Designing a minibinder against UPF0102 protein CMQ46_13215

How do you cover a small hydrophobic patch while also satisfying the polar groups around it? That is the problem at this site on UPF0102 protein CMQ46_13215, from Gammaproteobacteria. Valine and methionine side chains on the strands offer a nonpolar surface, but a binder lying across them also meets acidic loop residues, side-chain amides and exposed backbone, all of which are costly to strip of water without a new partner.

The target sequence is: MKPADRRQAGHQLESLAASWLDQQGLQLVQQNFYCRVGEIDLIMMDEDTVVFVEVRFRSRTSFVDPISSINRKKQQRIIKTALYYLQRNKISNSARCRIDVLGISSASAGNYQFEWIKNAIQT

The starting design, an 86-residue minibinder, is: DDDDDDDDDGSPRSKARATSGFIRVRRIKSRRYRRQIAAAGGEAAERVRRAYRRFRRQMRRLWNRYQQGEITSRQFLRLLARIARQ

Here is the predicted structure of the unmutated complex.
Amino acid sequence: MKPADRRQAGHQLESLAASWLDQQGLQLVQQNFYCRVGEIDLIMMDEDTVVFVEVRFRSRTSFVDPISSINRKKQQRIIKTALYYLQRNKISNSARCRIDVLGISSASAGNYQFEWIKNAIQT
Amino acid sequence: DDDDDDDDDGSPRSKARATSGFIRVRRIKSRRYRRQIAAAGGEAAERVRRAYRRFRRQMRRLWNRYQQGEITSRQFLRLLARIARQ
């Protein structure tokens, strides 16, 4: 698979994640936020809470939960990026926010399974 | 309004302003609705729940229109202010 094909496939999975979370009551604000210190896959609103979502795709043969697949260094980059986002958009540091992880795995017949861990990365 | 003369629709600055406004209105009004529902009972709470559902639909439609390029950042912020005053 070419690098561009992998990027396109990853973007499609992030869009699938956004749609699934929308069905759970969240509202997509922004997809694929990048800055010098890192990246955030999805930024959503859960009522009054700003929710940063890390999307993880897992093979159906993996037994590792979504949060344990994210090493501490990656978790710190996500935290720093989320804080940068809040500052850039002039959102108070005391604003309600959280960082969730959404695991997506293949299921039979082309279906997907979702494991949503709220507040998975704590600051 | 502070940057009306220099406002560049579609610029990173104008998009950040729209995003910040959307989040602010969503936070403030959602918190107010949820407090009203918690303080009310019975039929009064249900009336507030209906208003909250209407607010969320309005916000979703407005944000989608903006994200799809159907309205400018200035038009978005004007319509957002209207929803905020309801």
């Amino acid at each position: 698979m070419k690098p561009a094909d992998r990027r396109q496939a990853g973007h499609q999975l992030e869009s699938l994640a956004a749609s699934w979370l929308d069905q759970q009551g969240l509202q997509l604000v922004q997809q694929n936020f990048y800055c010098r210190v890192g990246e955030i896959d999805l930024i959503m609103m859960d009522e009054d809470t700003v929710v940063f979502v890390e999307v993880r795709f897992r093979s159906r043969t993996s037994f590792v939960d979504p949060i344990s697949s994210i090493n501490r260094k990656k978790q710190q980059r996500i935290i720093k990026t989320a804080l940068y986002y809040l500052q850039r958009n002039k959102i108070s540091n005391s604003a309600r926010c959280r960082i969730d992880v959404l695991g997506i795995s293949s299921a039979s017949a082309g279906n997907y399974q979702f494991e949503w861990i709220k507040n998975a990365i704590q600051t | 309004d502070d940057d009306d003369d220099d406002d560049d629709d579609g610029s990173p600055r104008s998009k950040a302003r729209a995003t910040s406004g959307f989040i602010r209105v969503r936070r403030i009004k959602s918190r107010r609705y949820r407090r009203q529902i918690a303080a009310a009972g019975g039929e009064a709470a249900e009336r507030v729940r209906r208003a909250y559902r209407r607010f969320r639909r309005q916000m979703r439609r407005l944000w989608n229109r903006y994200q799809q390029g159907e309205i400018t950042s200035r038009q978005f912020l004007r319509l957002l202010a209207r929803i905020a005053r309801q």

The binder meets the site with two helices, and helix 1 supplies most of the contact. Each candidate is made from the best design so far and compared with it. All structures and effects on binding are computed, not measured.

1. I23L changes a helix 1 isoleucine that rests against the target's V29, M45 and I91. In the I23L variant, predicted recognition of the target is far poorer than in the starting design. No reliable binding arrangement emerges, so there are no new contacts to read. Leucine is just as large and about as hydrophobic, which suggests that this patch is sensitive to where the side chain branches. I23 stays.

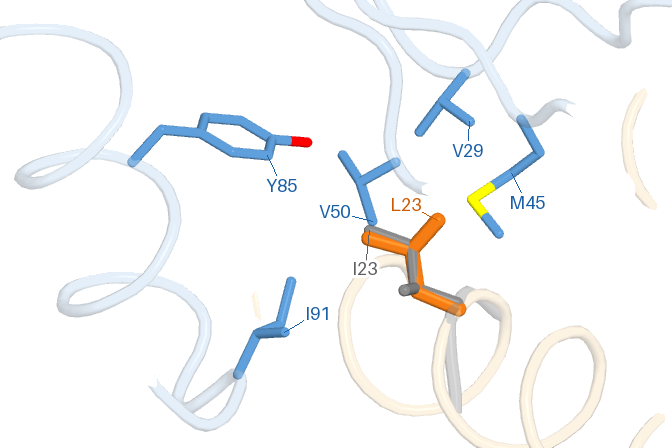
I23L laid onto the earlier design's pose, with the old side chain in gray, the new one in orange and target residues V29, M45, V50, Y85 and I91 in blue. Each close-up shows one of several predicted models, with close polar atoms joined by dashes; the text goes by what most predictions agree on, which may be fewer bonds.

2. W63F replaces a helix 2 tryptophan that lies against the target's V29 and hydrogen-bonds to the backbone of its L28 and V29. W63F is expected to weaken the complex greatly, and the binder can no longer be placed with confidence. Phenylalanine is still aromatic, but it is smaller and lacks the indole NH, so lost hydrogen bonding and reduced coverage are both plausible causes.

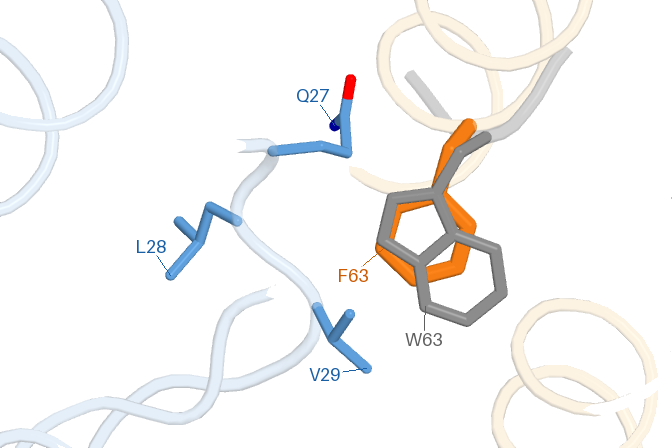
W63F beside target residues Q27, L28 and V29.

3. R31N removes a positive charge on helix 1 that sits near another, the target's R96. The predicted call is far worse, with no dependable docking geometry. Relieving repulsion ought to help, so the contacts do not explain this. Asparagine is a poorer helix former than arginine, which may contribute.

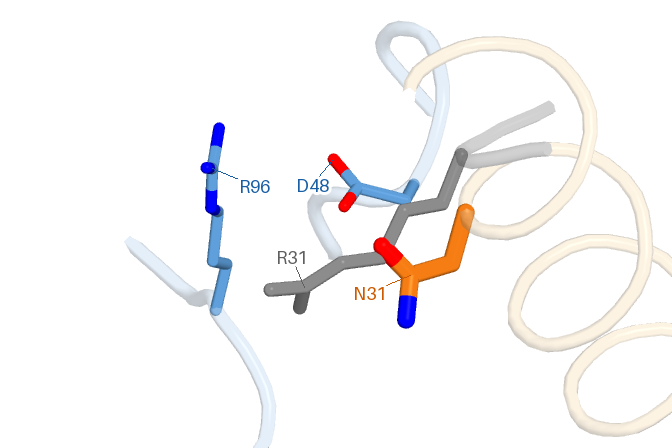
R31N with target residues D48 and R96.

4. R24E reverses the charge of a helix 1 residue that has no lasting contact with the target. Recognition is predicted to improve over the starting design. The glutamate hydrogen-bonds to the backbone of the target's S92, and binder R31 gains a salt bridge to target D48. A carboxylate can accept a hydrogen bond from a loop NH, as arginine's side chain cannot, and either new interaction may account for the gain. R24E is carried forward as the best design so far.

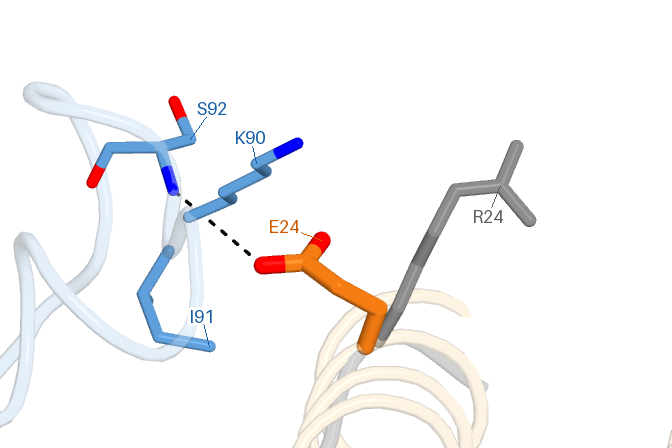
R24E with target residues K90, I91 and S92.

5. Y52K changes a helix 2 tyrosine that only grazes the target's E47. This substitution is expected to weaken the complex severely, and it yields no trustworthy bound structure. Such a marginal contact does not account for so large a loss. The ring may instead support the binder's own fold.

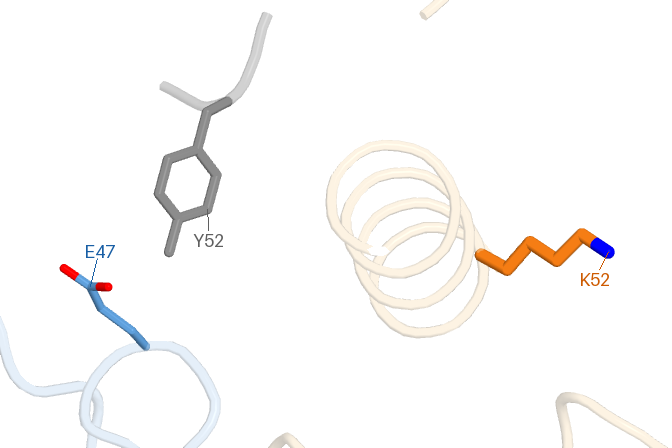
Y52K laid onto the earlier design's pose, with target residue E47.

6. A40G removes a methyl group in a binder loop, at a position with no persistent target contact. The computed verdict is worse. Glycine does not engage the target either, so the interface offers no explanation, although a more flexible loop might hold the helices less firmly.

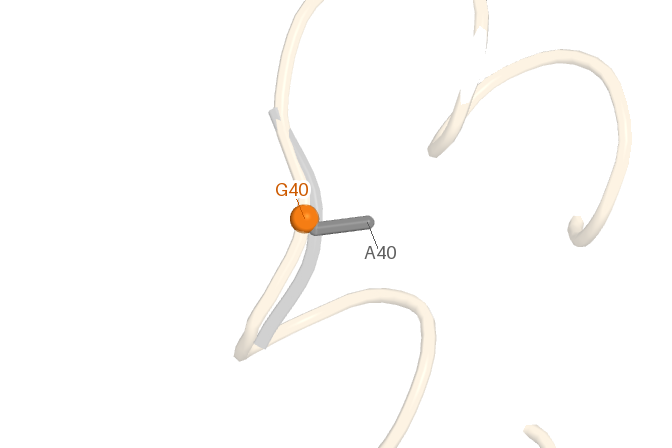
A40G, with no target residue close enough to be drawn.

7. S30A takes the hydroxyl off a helix 1 serine that sits against the target's acidic loop residues E47 and D48. In the S30A variant, modelled recognition is poorer than in the best design so far. Alanine still touches both residues, but binder R34 stops packing against target E47, and binder E24 loses its hydrogen bond to target S92. A small polar group probably suits this charged loop better than a methyl, and removing it may shift how the helix sits.

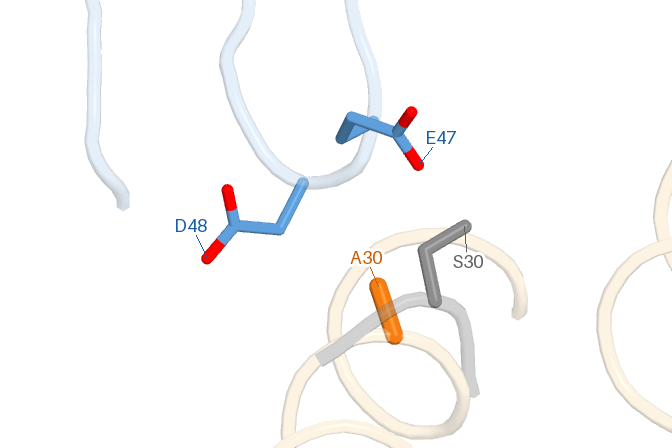
S30A beside target residues E47 and D48.

8. S20Q lengthens a helix 1 residue that contacts the target's N89 and hydrogen-bonds to its backbone. S20Q is expected to leave the strength of the complex about unchanged. Glutamine reaches further along the same target loop, bonding to the backbone of K90 and resting against K90 and I91. This looks like an even trade of backbone partners, and the design keeps S20.

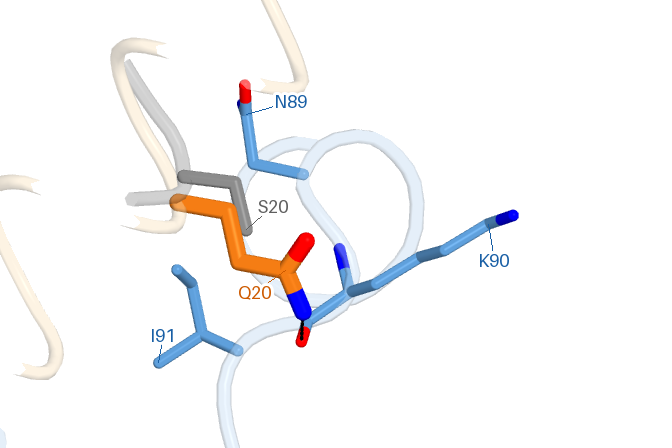
S20Q with target residues N89, K90 and I91.

9. R60L replaces a helix 2 arginine that forms a salt bridge with target D22 and both touches and hydrogen-bonds to target Q27. The prediction comes out far worse, and the binder's position becomes uncertain. Leucine is shorter and can supply neither the charge nor the hydrogen bond, so it probably leaves this polar part of the site without a partner.

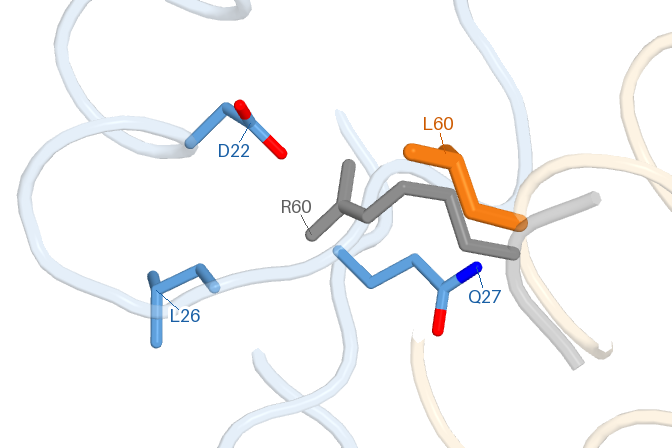
R60L with target residues D22, L26 and Q27.

10. F22M puts a flexible chain in place of a helix 1 ring that covers the target's Q27 and V29. Predicted recognition is poorer than in the best design so far. Methionine keeps only the V29 contact, while binder R26 now leans on target Q27 and hydrogen-bonds to it. Binder S20 and E24 also lose their bonds to the target backbone. The flat ring seems to span this stretch of strand and help seat the helix.

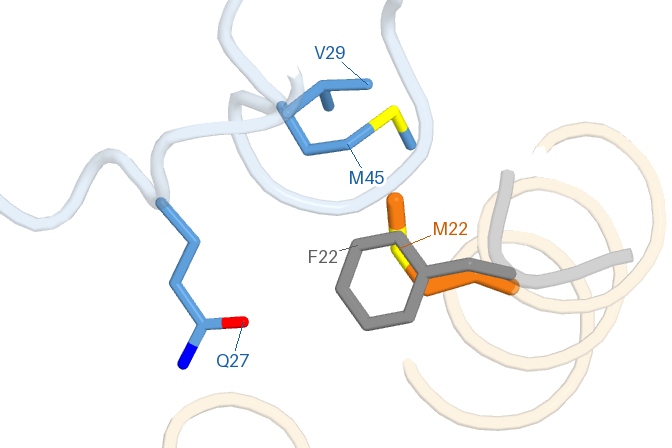
F22M with target residues Q27, V29 and M45.

11. T19Q alters a helix 1 threonine in light contact with the target's V29, Q30, Y85 and N89. Expect a much weaker complex from this candidate, for which no convincing pose is found. A residue that brushes several neighbours may have little spare room, so the longer glutamine could crowd the interface.

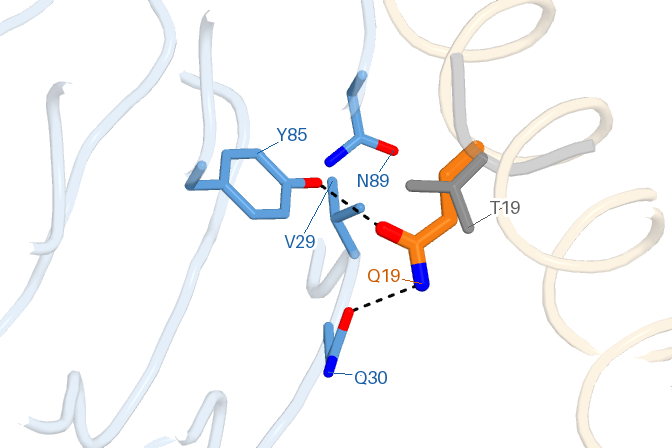
T19Q with target residues V29, Q30, Y85 and N89.

12. W63R changes the helix 2 tryptophan that covers target V29 and bonds to the target backbone at L28 and V29. The computed call is far worse, and the complex has no well-defined arrangement. Arginine can donate hydrogen bonds but is flexible and charged. Taken with W63F, this suggests that the position needs a broad ring and a donor together, as the indole provides.

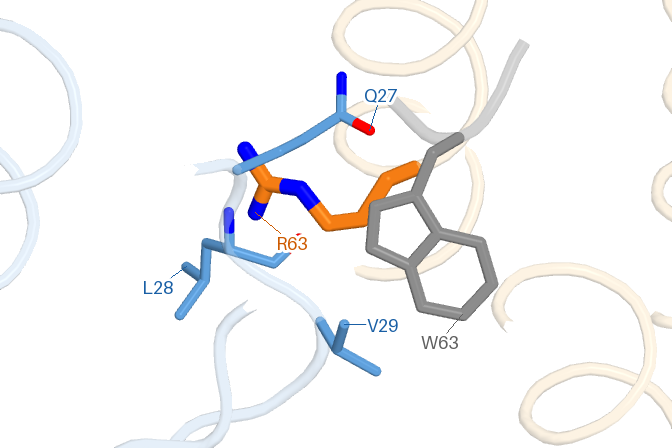
W63R beside target residues Q27, L28 and V29.

13. P12E replaces a proline early in helix 1 that just reaches the target's R88. In the P12E variant, predicted recognition is about equal to that of the best design so far. The glutamate forms a salt bridge with R88, but an ion pair at the rim competes with water and may yield little net gain. The substitution is not kept.

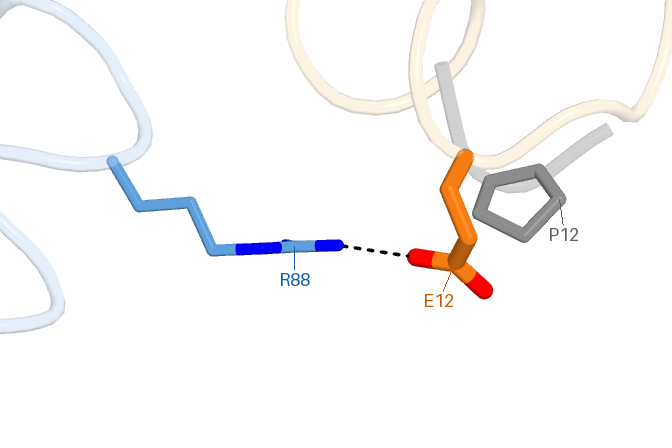
P12E with target residue R88.

14. R26Y puts an aromatic ring at a helix 1 position where arginine lies against the target's M45. R26Y is expected to strengthen the complex greatly. Tyrosine keeps the M45 contact and extends to target Q27 and E47, while packing is lost between binder S30 and target D48, and between binder R60 and target Q27. A rigid ring with a polar tip probably covers the methionine better while remaining compatible with its polar neighbours. R24E+R26Y becomes the best design so far.

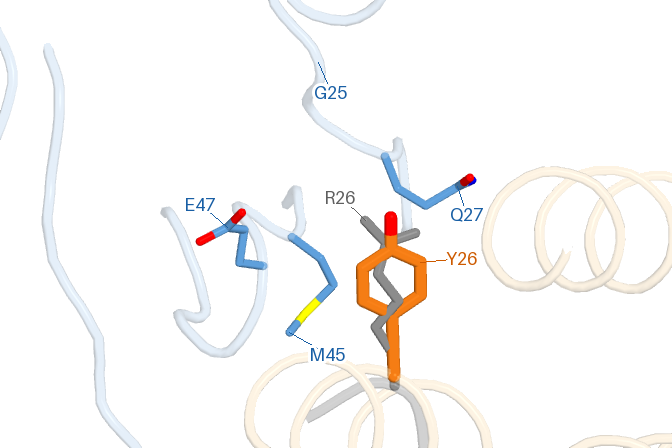
R26Y with target residues G25, Q27, M45 and E47.

15. F22L swaps the helix 1 phenylalanine over target Q27 and V29 for a branched aliphatic residue. The predicted result is worse. Leucine touches V29 but not Q27, and binder Y26 gains a hydrogen bond to target Q27 while losing contact with target E47. Methionine gave up the same Q27 contact, which supports the idea that the ring's breadth matters beyond its hydrophobicity.

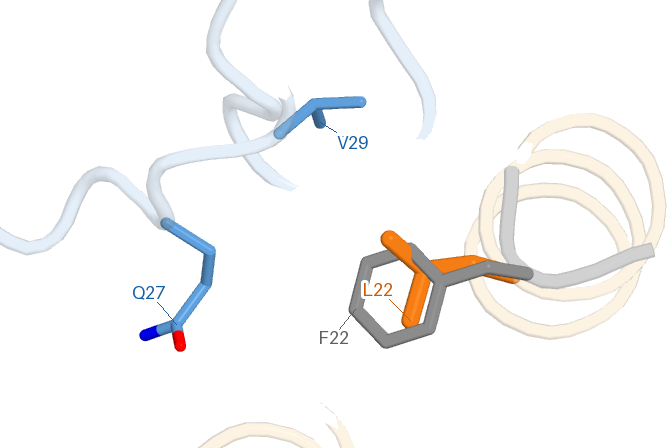
F22L beside target residues Q27 and V29.

16. S30Y enlarges the helix 1 serine, which now rests against target E47 alone. Modelled recognition is far poorer than in the best design so far. Tyrosine hydrogen-bonds to E47 and touches both it and target D48, and binder A16 meets target N89. However, target E47 loses its packing with binder Y26 and R34, along with its salt bridge to R34. The large ring appears to make its own contacts at the expense of more useful ones.

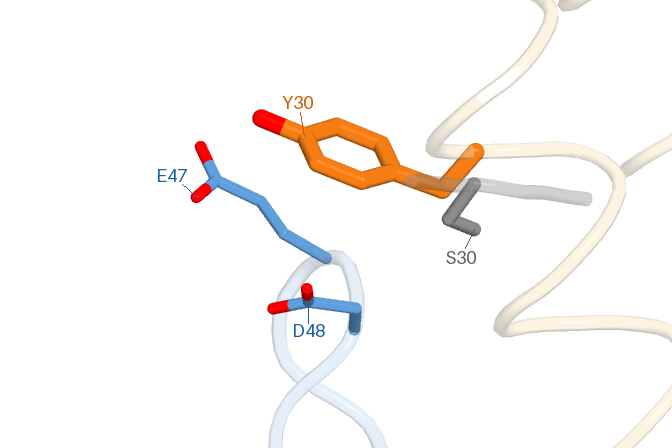
S30Y beside target residues E47 and D48.

17. R56K keeps the positive charge of a helix 2 residue that skims the target's G25. This substitution is expected to leave the complex about as stable as before. Lysine makes no consistent contact with the target, suggesting that the arginine's glancing touch contributes little. The design retains R56.

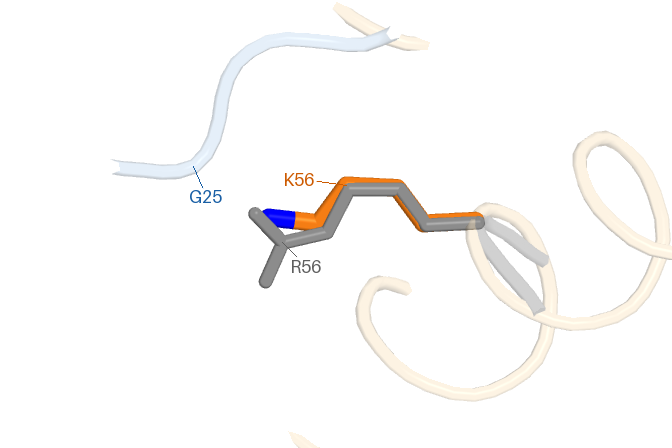
R56K with target residue G25.

18. R60W puts an indole in place of the helix 2 arginine paired with target D22. The call from the prediction is far worse, with no credible placement of the binder. Both leucine and tryptophan fare badly here despite their different sizes, which points to the missing positive charge as the likely cause.

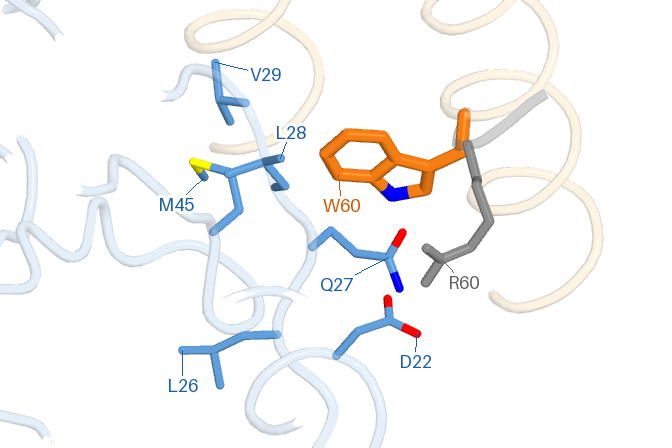
R60W with target residues D22, L26, Q27, L28, V29 and M45.

19. S30I introduces a branched hydrophobic side chain where the helix 1 serine meets target E47. In the S30I variant, computed recognition is far poorer than in the best design so far. Isoleucine touches target E47 and D48, but binder R34 no longer lies against E47. Alanine and tyrosine cost that same contact, so serine probably works by fitting beside the acidic loop while letting R34 settle against it.

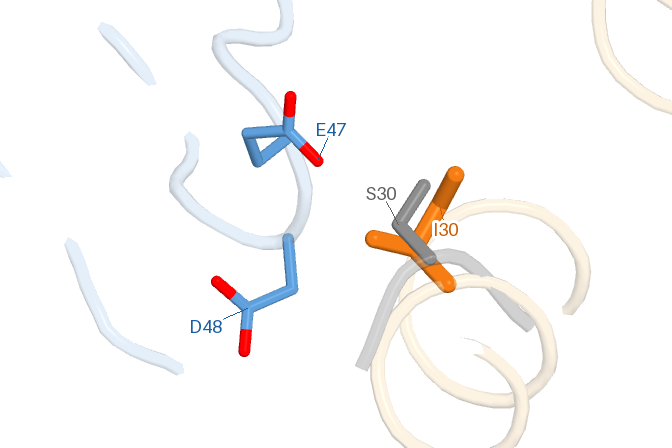
S30I beside target residues E47 and D48.

The best design overall is R24E+R26Y. It is predicted to bind far better than the starting design, and its interface is modelled with confidence.

Its sequence is: DDDDDDDDDGSPRSKARATSGFIEVYRIKSRRYRRQIAAAGGEAAERVRRAYRRFRRQMRRLWNRYQQGEITSRQFLRLLARIARQ

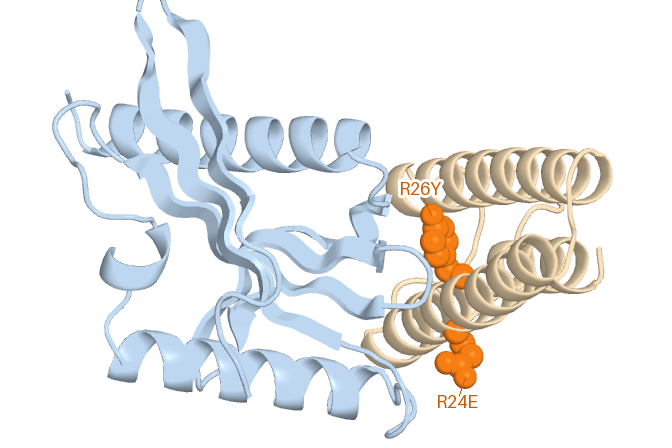
The whole final complex, with the target in pale blue, the binder in pale orange and the side chains changed by R24E+R26Y as orange spheres.

So what does this target want from a binder? At the centre, the predictions favor closely fitted nonpolar and aromatic side chains. Binder I23 sits on target V29, M45 and I91, binder F22 spans target Q27 and V29, and binder Y26, the largest gain, covers target Q27, M45 and E47. From helix 2, W63 combines packing against target V29 with a hydrogen bond to its backbone.

Around that centre, they favor arginines facing the target's acids: binder R60 with D22, R31 with D48 and R34 with E47. R34 is never substituted, nor is binder R27, which rests on target D48 and A95, so their importance is inferred from contacts. Binder position 30 does best with a small, polar serine, while position 20 accepts serine or glutamine as a partner for the target backbone. Glutamate is preferred to arginine at binder position 24, although its bond to target S92 is not among the final design's main contacts.

The predictions argue against changing the shape of binder F22, I23 or W63, even conservatively, against replacing R60 with a hydrophobic residue, and against adding bulk at position 30. They also caution against assuming that binder residues with little or no target contact, such as T19, A40 and Y52, are free to change. A new hydrogen bond or salt bridge does not by itself improve predicted binding, so check what each substitution does to its neighbours' contacts too.